# Tuning a nanobody against the sulfurtransferase GlpE

The target is the thiosulfate sulfurtransferase GlpE from an unclassified Bacteroidota organism: MIKHLVSVLLILLTIHSASMSQESVPVAKNVNAAEFAKLIASKAGIILDVRTAPEVKKGAIANSVNIDFFADDFAAQISKLDKNKPVYVYCASGGRSGEAMEMMSKLGFKTIYNLEGGYSAWLKMHPAK

The starting nanobody is: QVQLQESGGGLVQAGGSLRLSCAVSGITVPIDFQYWYRQAPGKQRELVAIISSDGNIKYADSAKGRFTISRDNTKNTVYLQMDNLKPEDTAVYYCNAEDDIEGYWGQGTQVTVSS

Co-folded model of the target and the binder:
């Protein structure tokens, strides 16, 4: 009777250990405007505009959320975002958003895509009427 | 057209200083941000410093305490003062300027720091 209980317990322990083999691999990379457009079409994450409010008023990617890179509390605002969802980050030409991507990677964000060439490159693909 | 021209690069011994300049011409729309980047051989281009039109400044960790970005609006020129230079500062240094629509790049200036 006792030998069967020990055998069942050992089987259960081996089953639990097998489920721990898959970890997500972090992604932080620059993508061109065509790739960026494909990525944001999935609606899996957040489109992050790190420009100033005056820049955003002149035009922005649809459905973007704005957090100004120069805000004193930028890191604190970024930390409120869901680190397990993709972030699609851009600025005017890719500089500020590239730096923001490096910060987000250090903060533990799993998936970050930076738009190469920024909103300027976006407009060349999506010219305003 | 907005055009950027870097100058002031060269060969310097470790511990020395250089001052880079970036002259901006052809401005028809206000420039909101100006940057210094650098790219060492075999490495990705990295940010060094940013200055906004209002004078707000950010530095990369590698530049803090040794490098100073500044701007002279009367000459449309941005500067990078680099002090206590080290061999790992060897790179091509690029300036970049952004208006609210586009970014513009200079062609770069070589900085070489010998030990």
């Amino acid at each position: 009777m006792i030998k069967h209980l020990v055998s069942v317990l050992l089987i259960l322990l081996t089953i639990h250990s097998a489920s721990m083999s898959q970890e997500s691999v972090p992604v932080a990379k620059n993508v061109n405007a065509a790739e960026f457009a494909k990525l944001i079409a999935s609606k899996a994450g957040i489109i992050l505009d790190v420009r100033t409010a005056p820049e955003v008023k002149k035009g922005a990617i649809a459905n973007s959320v704005n957090i100004d890179f120069f805000a004193d509390d930028f890191a604190a605002q970024i930390s409120k975002l869901d680190k397990n969802k993709p972030v699609y980050v851009y600025c005017a030409s890719g500089g500020r958003s590239g730096e923001a991507m490096e910060m987000m990677s250090k903060l533990g964000f799993k998936t970050i895509y930076n738009l190469e060439g920024g909103y300027s490159a976006w407009l060349k693909m999506h010219p305003a009427k | 057209q907005v055009q950027l021209q870097e100058s002031g690069g060269g060969l310097v011994q470790a511990g020395g200083s250089l001052r880079l300049s970036c002259a901006v011409s052809g401005i028809t729309v206000p420039i909101d941000f100006q940057y210094w980047y650098r790219q060492a051989p075999g490495k990705q281009r990295e940010l060094v410093a940013i200055i906004s039109s209002d004078g707000n400044i950010k530095y990369a960790d590698s530049a803090k305490g040794r490098f100073t970005i500044s701007r002279d609006n009367t000459k449309n020129t941005v500067y990078l003062q680099m002090d206590n230079l080290k061999p790992e500062d060897t790179a091509v240094y690029y300036c970049n300027a952004e208006d609210d629509i586009e970014g513009y790049w200079g062609q770069g200036t070589q900085v070489t720091v010998s030990s």

The site on GlpE combines loop residues (Thr52, Phe69, Phe70, Ala92, Ser93) with helical ones (Glu55, Lys58, Gly95, Arg96, Glu99, Ser120, Lys124). It offers a pair of aromatic rings alongside a mix of polar and charged groups.

Every structure and binding verdict here comes from computation, not from experiment. Residues are numbered sequentially along each chain, without an antibody numbering scheme. Each candidate modifies the baseline, the best nanobody so far, and is compared with it.

## 1. Position 98

Changing glutamate 98 to serine in CDR3 is predicted to be damaging. The glutamate forms a salt bridge with the target's Arg96 and a hydrogen bond with its Ser93. Serine is shorter and uncharged, and the candidate has no reliable pose, which suggests that these polar links help anchor the nanobody.

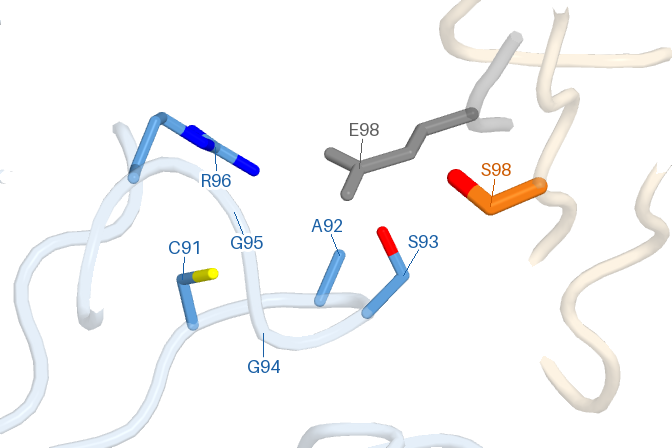
Glutamate 98 to serine near GlpE's Ser93 and Arg96, with the old side chain in gray, the new one in orange and target residues in blue. Each close-up shows one of several predicted models, with close polar atoms joined by dashes; the text counts only contacts that most of the models share.

## 2. Position 96

With asparagine 96 changed to glutamate in CDR3, predicted binding is essentially unchanged. The asparagine has no consistent contact to lose. The candidate's pose is uncertain, however, so this says little about the added charge, and the baseline stands.

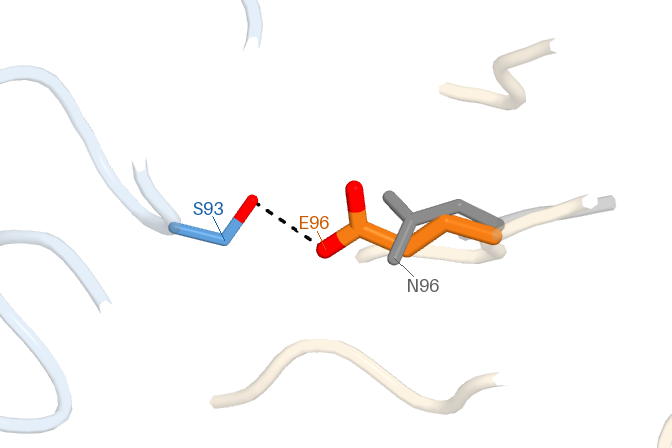
Asparagine 96 to glutamate, with the target's Ser93.

## 3. Positions 58 and 102

Combining lysine 58 to valine in CDR2 with glutamate 102 to histidine in CDR3 reduces predicted binding. The nanobody's Lys58 lies against the target's Phe69 and Phe70 and hydrogen-bonds to the Phe69 backbone, while its Glu102 only grazes GlpE's Ser120. Valine may be too short to replace that lysine, but no dependable pose emerges, and either substitution could be responsible.

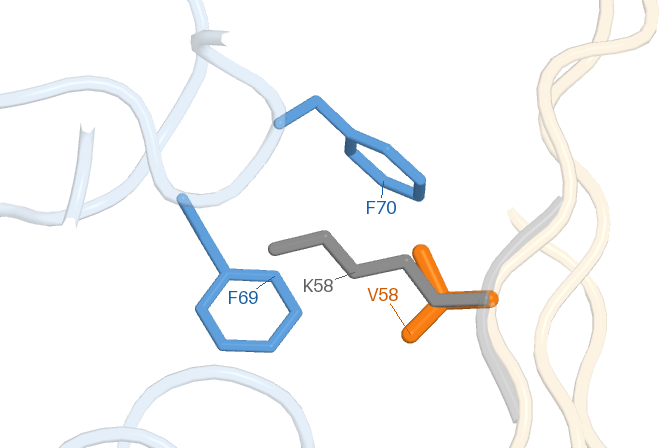
Lysine 58 to valine by the target's Phe69 and Phe70, with the candidate laid onto the earlier pose.

## 4. Position 50

Swapping isoleucine 50 to leucine in CDR2 is predicted to be tolerated. Isoleucine rests against the target's Phe69 and Phe70, and leucine offers the same greasy bulk, branched differently. Its placement in the model is doubtful, so we cannot tell whether the contacts survive. Isoleucine stays.

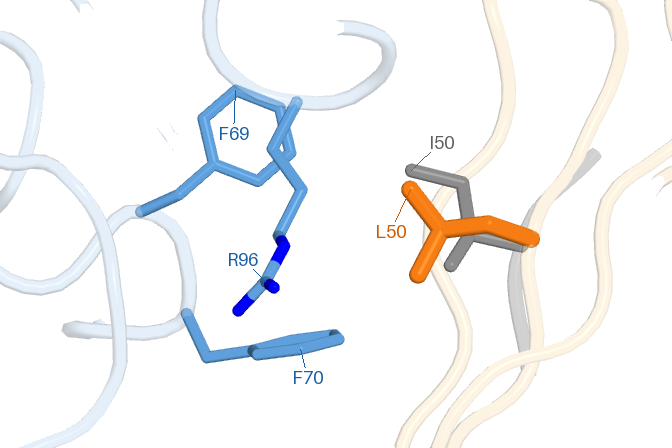
Isoleucine 50 to leucine, with the target's Phe69, Phe70 and Arg96.

## 5. Position 33

Predicted affinity holds about level when CDR1 takes phenylalanine 33 to threonine. The ring touches the target's Phe70 and Arg96, whereas the small threonine makes no lasting contact. Losing the ring costs so little that it may be an imperfect fit. The substitution is not kept.

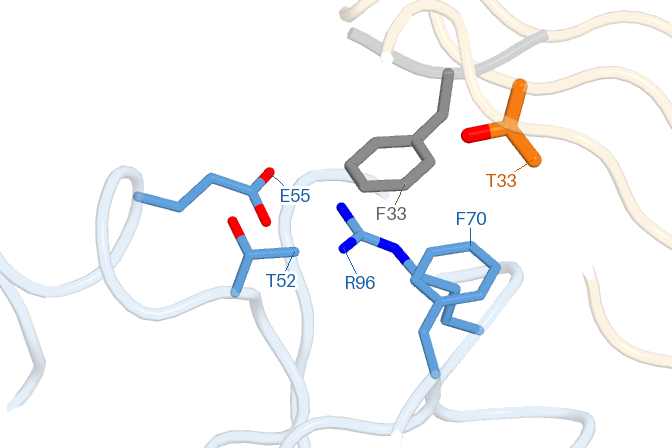
Phenylalanine 33 to threonine amid the target's Thr52, Glu55, Phe70 and Arg96.

## 6. Position 33

Changing phenylalanine 33 to methionine is predicted to be advantageous. Methionine keeps the contacts with GlpE's Phe70 and Arg96, although the nanobody's Glu98 loses its close fit against the target's Ser93. A flexible chain plausibly settles here more easily than a rigid ring, while reaching farther than threonine. This becomes the baseline.

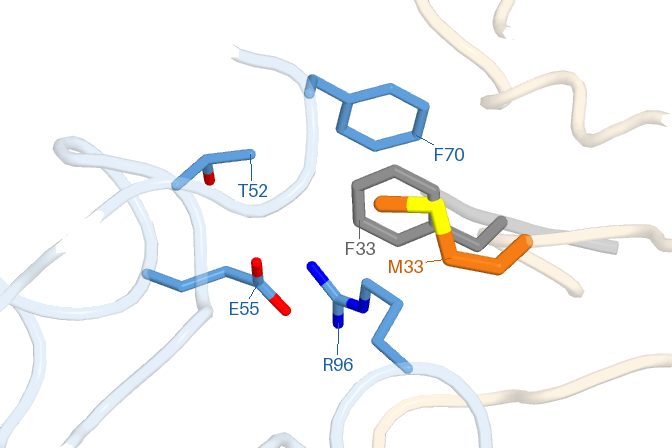
Phenylalanine 33 to methionine amid the target's Thr52, Glu55, Phe70 and Arg96.

## 7. Position 56

With asparagine 56 changed to isoleucine in CDR2, the nanobody is predicted to bind worse. Asparagine sits against the target's Phe70, seemingly a good neighbor for a hydrophobic residue, yet the candidate finds no convincing pose. Isoleucine's branch next to the backbone may be awkward here.

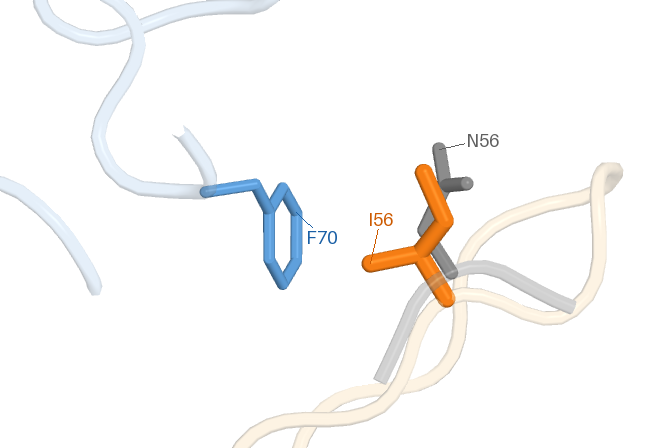
Asparagine 56 to isoleucine beside the target's Phe70.

## 8. Position 56

Predicted affinity rises with asparagine 56 to leucine. Leucine keeps the contact with GlpE's Phe70, and the nanobody's Ser52 now meets that ring too, though its Glu98 loses the hydrogen bond to the target's Ser93. Unlike isoleucine, leucine branches where asparagine does, so it probably adds nonpolar surface while preserving a suitable shape. Leu56 joins the baseline.

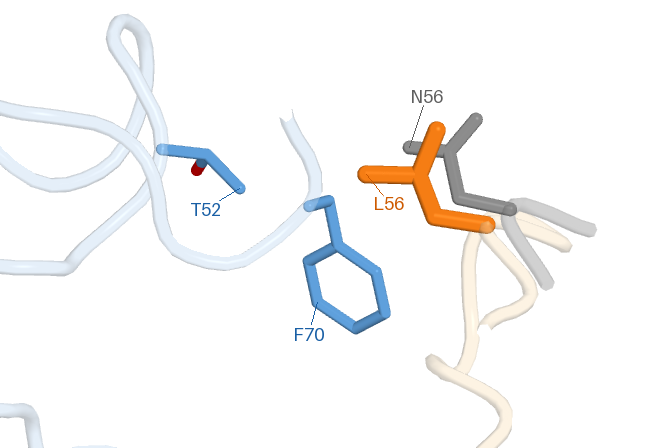
Asparagine 56 to leucine, with the target's Thr52 and Phe70.

## 9. Position 101

Changing isoleucine 101 to leucine in CDR3 lowers predicted affinity. In this baseline, isoleucine only brushes the target's Ser93, Ser120 and Lys124. Leucine makes a backbone hydrogen bond to Ser120, but the pose shifts.

The nanobody's Tyr35 leaves GlpE's Gly95 and trades a hydrogen bond with the Arg96 backbone for another with that residue. Its Tyr37 switches from the target's Glu99 to Ser93 and the Gly95 backbone. The rearrangement apparently costs more than the new bonds return.

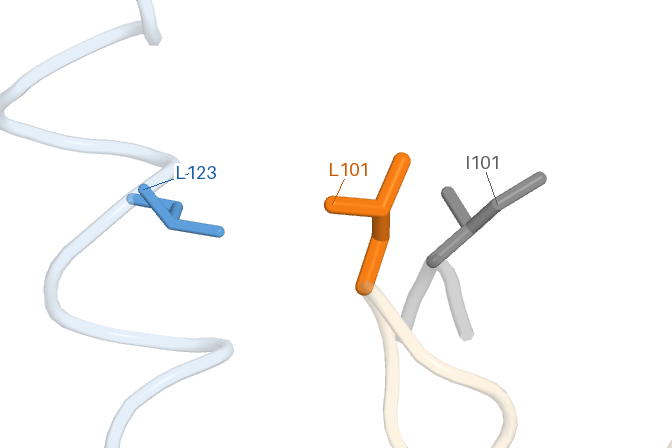
Isoleucine 101 to leucine near the target's Leu123, with the old binder laid onto the new pose.

## 10. Position 29

The CDR1 substitution valine 29 to leucine leaves predicted binding much the same. Neither residue steadily touches the target. The nanobody's Glu98 regains its hydrogen bond to GlpE's Ser93, without a clear benefit, and valine stays.

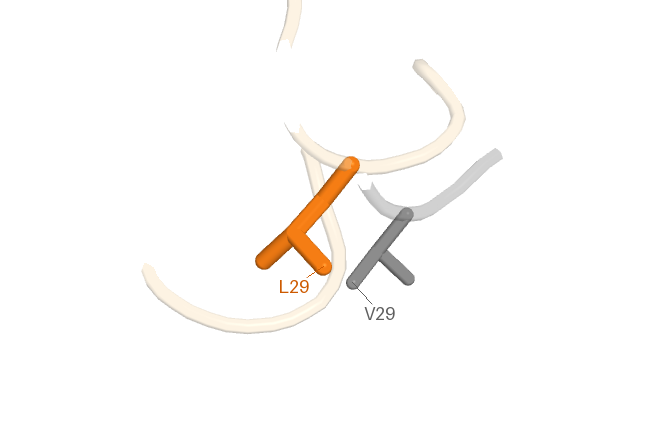
Valine 29 to leucine, with no target residue close enough to draw.

## 11. Positions 58 and 101

Pairing lysine 58 to tryptophan with isoleucine 101 to leucine improves predicted binding. Tryptophan gives up lysine's hydrogen bond to the target's Phe69 backbone, but covers Phe69 and Phe70 and extends to Glu99. Leu101 again bonds to GlpE's Ser120 through its backbone.

The pose shifts, and the nanobody's Tyr35 and Tyr37 lose their earlier links to the target's Gly95, Arg96 and Glu99. Its Glu98 picks up the Ser93 hydrogen bond and Arg96 salt bridge, despite nearing GlpE's like-charged Glu55. Since Leu101 alone fares worse, tryptophan appears to make the difference, probably by laying a broad ring against the aromatic patch. Both substitutions carry forward.

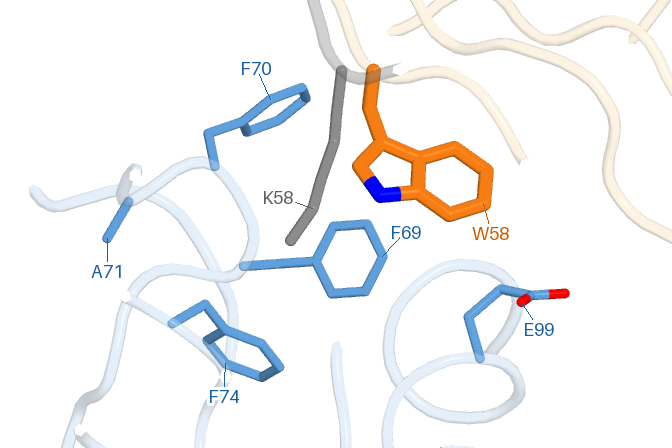
Lysine 58 to tryptophan, with the target's Phe69, Phe70, Ala71, Phe74 and Glu99.

## 12. Positions 50 and 103

Together, isoleucine 50 to valine and glycine 103 to serine are predicted to be damaging. Ile50 now reaches the target's Phe69, Phe70 and Arg96, while the shorter valine retains only Phe70, which the nanobody's Ser52 also meets. In CDR3, Ser103 skims GlpE's Ser93, where glycine had no steady contact. Lost packing is a plausible cause, though this pair cannot establish it.

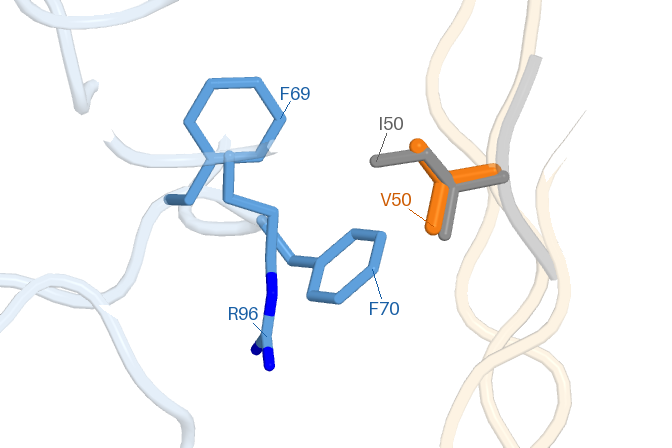
Isoleucine 50 to valine, with the target's Phe69, Phe70 and Arg96.

## 13. Position 50

On its own, isoleucine 50 to valine makes predicted affinity fall sharply. Valine again holds only the target's Phe70, and the pose moves. The nanobody's Met33 loses GlpE's Arg96 and its Trp58 loses Glu99, while new contacts from its Tyr35, Tyr37 and Leu47 fail to compensate.

This position seems to need the bulk that isoleucine and leucine share. The milder loss in the previous candidate also hints that Ser103 cushions the change.

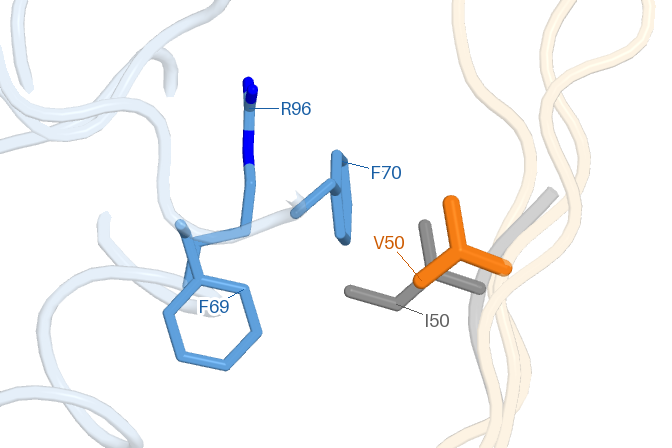
Isoleucine 50 to valine as a single substitution, near the target's Phe69, Phe70 and Arg96.

## 14. Position 99

Changing aspartate 99 to asparagine in CDR3 is predicted to be tolerated. Neither residue holds a contact with GlpE. The nanobody's Asp100 gains a backbone hydrogen bond to the target's Ser120, while its Glu102 loses a salt bridge to Lys124. These effects may cancel, and the baseline remains.

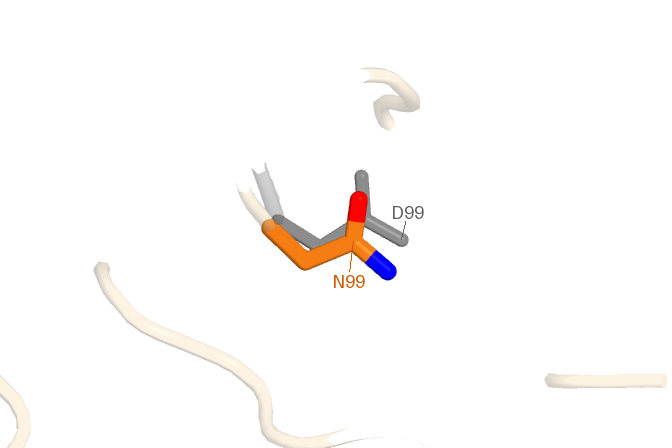
Aspartate 99 to asparagine, with no target residue within drawing range.

## 15. Positions 58 and 102

A candidate carrying tryptophan 58 to lysine and glutamate 102 to glycine is predicted to bind worse. Lysine restores the hydrogen bond to the target's Phe69 backbone and touches both rings, but misses Glu99. Glycine exchanges the salt bridge with GlpE's Lys124 for a backbone hydrogen bond to Ser93. Either loss could matter, and their shares cannot be separated.

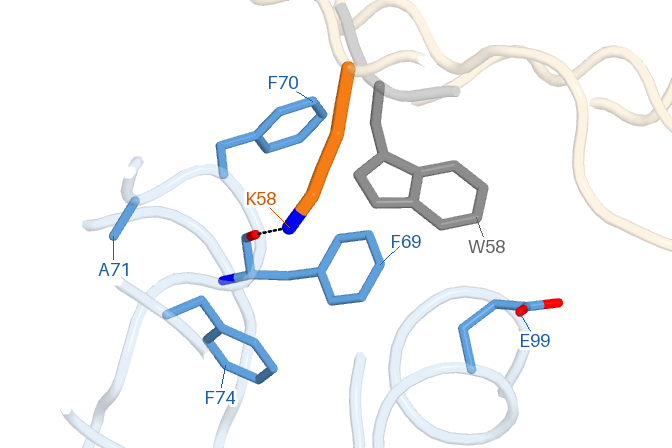
Tryptophan 58 to lysine, with the target's Phe69, Phe70, Ala71, Phe74 and Glu99.

## 16. Positions 32 and 103

Predicted binding is improved by aspartate 32 to glutamine in CDR1 together with glycine 103 to serine. Aspartate's salt bridge with the target's Lys58 gives way to a faint touch, and Ser103 lightly meets GlpE's Ser93. These contacts do not explain the gain. Neither substitution is tested alone, and both enter the baseline.

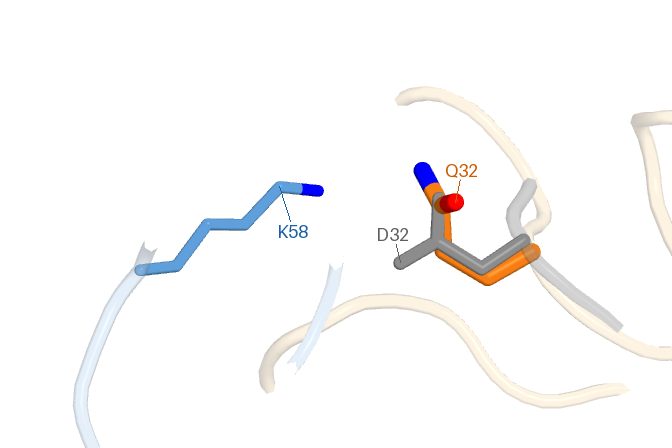
Aspartate 32 to glutamine beside the target's Lys58.

## 17. Position 57

Predicted affinity falls with isoleucine 57 to alanine in CDR2. Both residues have only marginal contact with the target's Phe70, so the interface offers no clear explanation. Isoleucine may help support the stretch carrying the nanobody's Leu56 and Trp58, and it stays.

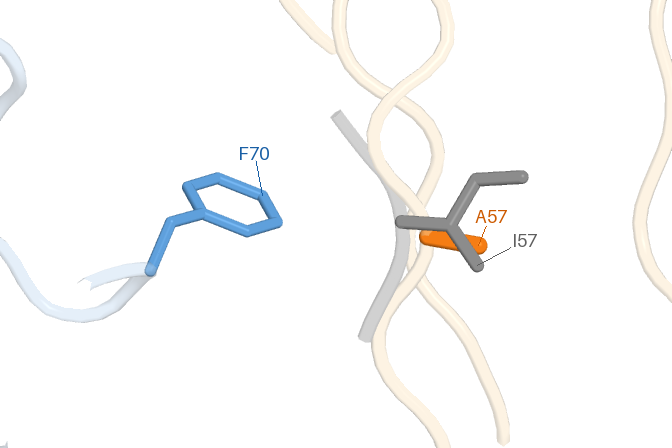
Isoleucine 57 to alanine near the target's Phe70.

## The resulting nanobody

Candidate 16 is the best overall, carrying Gln32, Met33, Leu56, Trp58, Leu101 and Ser103. It is predicted to bind far better than the starting nanobody, and its interface is modelled with confidence.

Its sequence is: QVQLQESGGGLVQAGGSLRLSCAVSGITVPIQMQYWYRQAPGKQRELVAIISSDGLIWYADSAKGRFTISRDNTKNTVYLQMDNLKPEDTAVYYCNAEDDLESYWGQGTQVTVSS

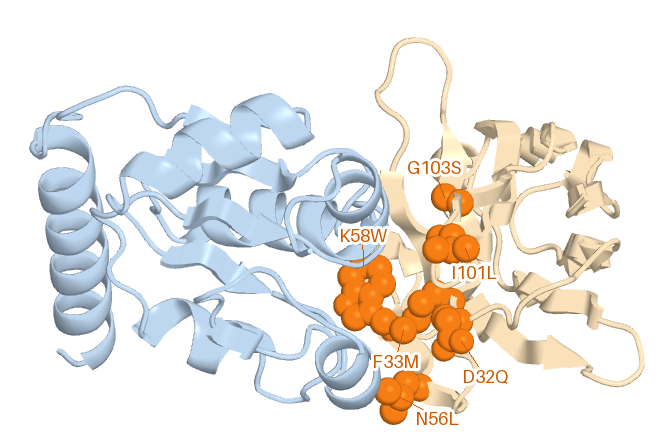
The final complex, with GlpE in pale blue, the nanobody in pale orange and side chains that differ from the start as orange spheres.

## What GlpE wants from a binder

The predictions favor a well-fitted hydrophobic cluster around the target's Phe69 and Phe70. On the nanobody, that means flexible methionine at 33, isoleucine's bulk at 50, leucine at 56 and a broad tryptophan at 58. Met33 and Ile50 also meet GlpE's Arg96, whose long side chain offers nonpolar surface as well as charge.

Beside this cluster, the models favor an acidic CDR3. Its Glu98 engages the target's Arg96 and Ser93, Asp100 pairs with the target's Lys58, and Glu102 with Lys124. Only Glu98 is tested alone, so the others rest mainly on modelled contacts. Leu101 adds a backbone hydrogen bond to GlpE's Ser120, but is favored only in the company of Trp58.

The predictions argue against valine at 50, isoleucine at 56, alanine at 57 and serine at 98. Shape appears to matter as much as hydrophobicity, and an extra hydrogen bond is no guarantee of better predicted binding.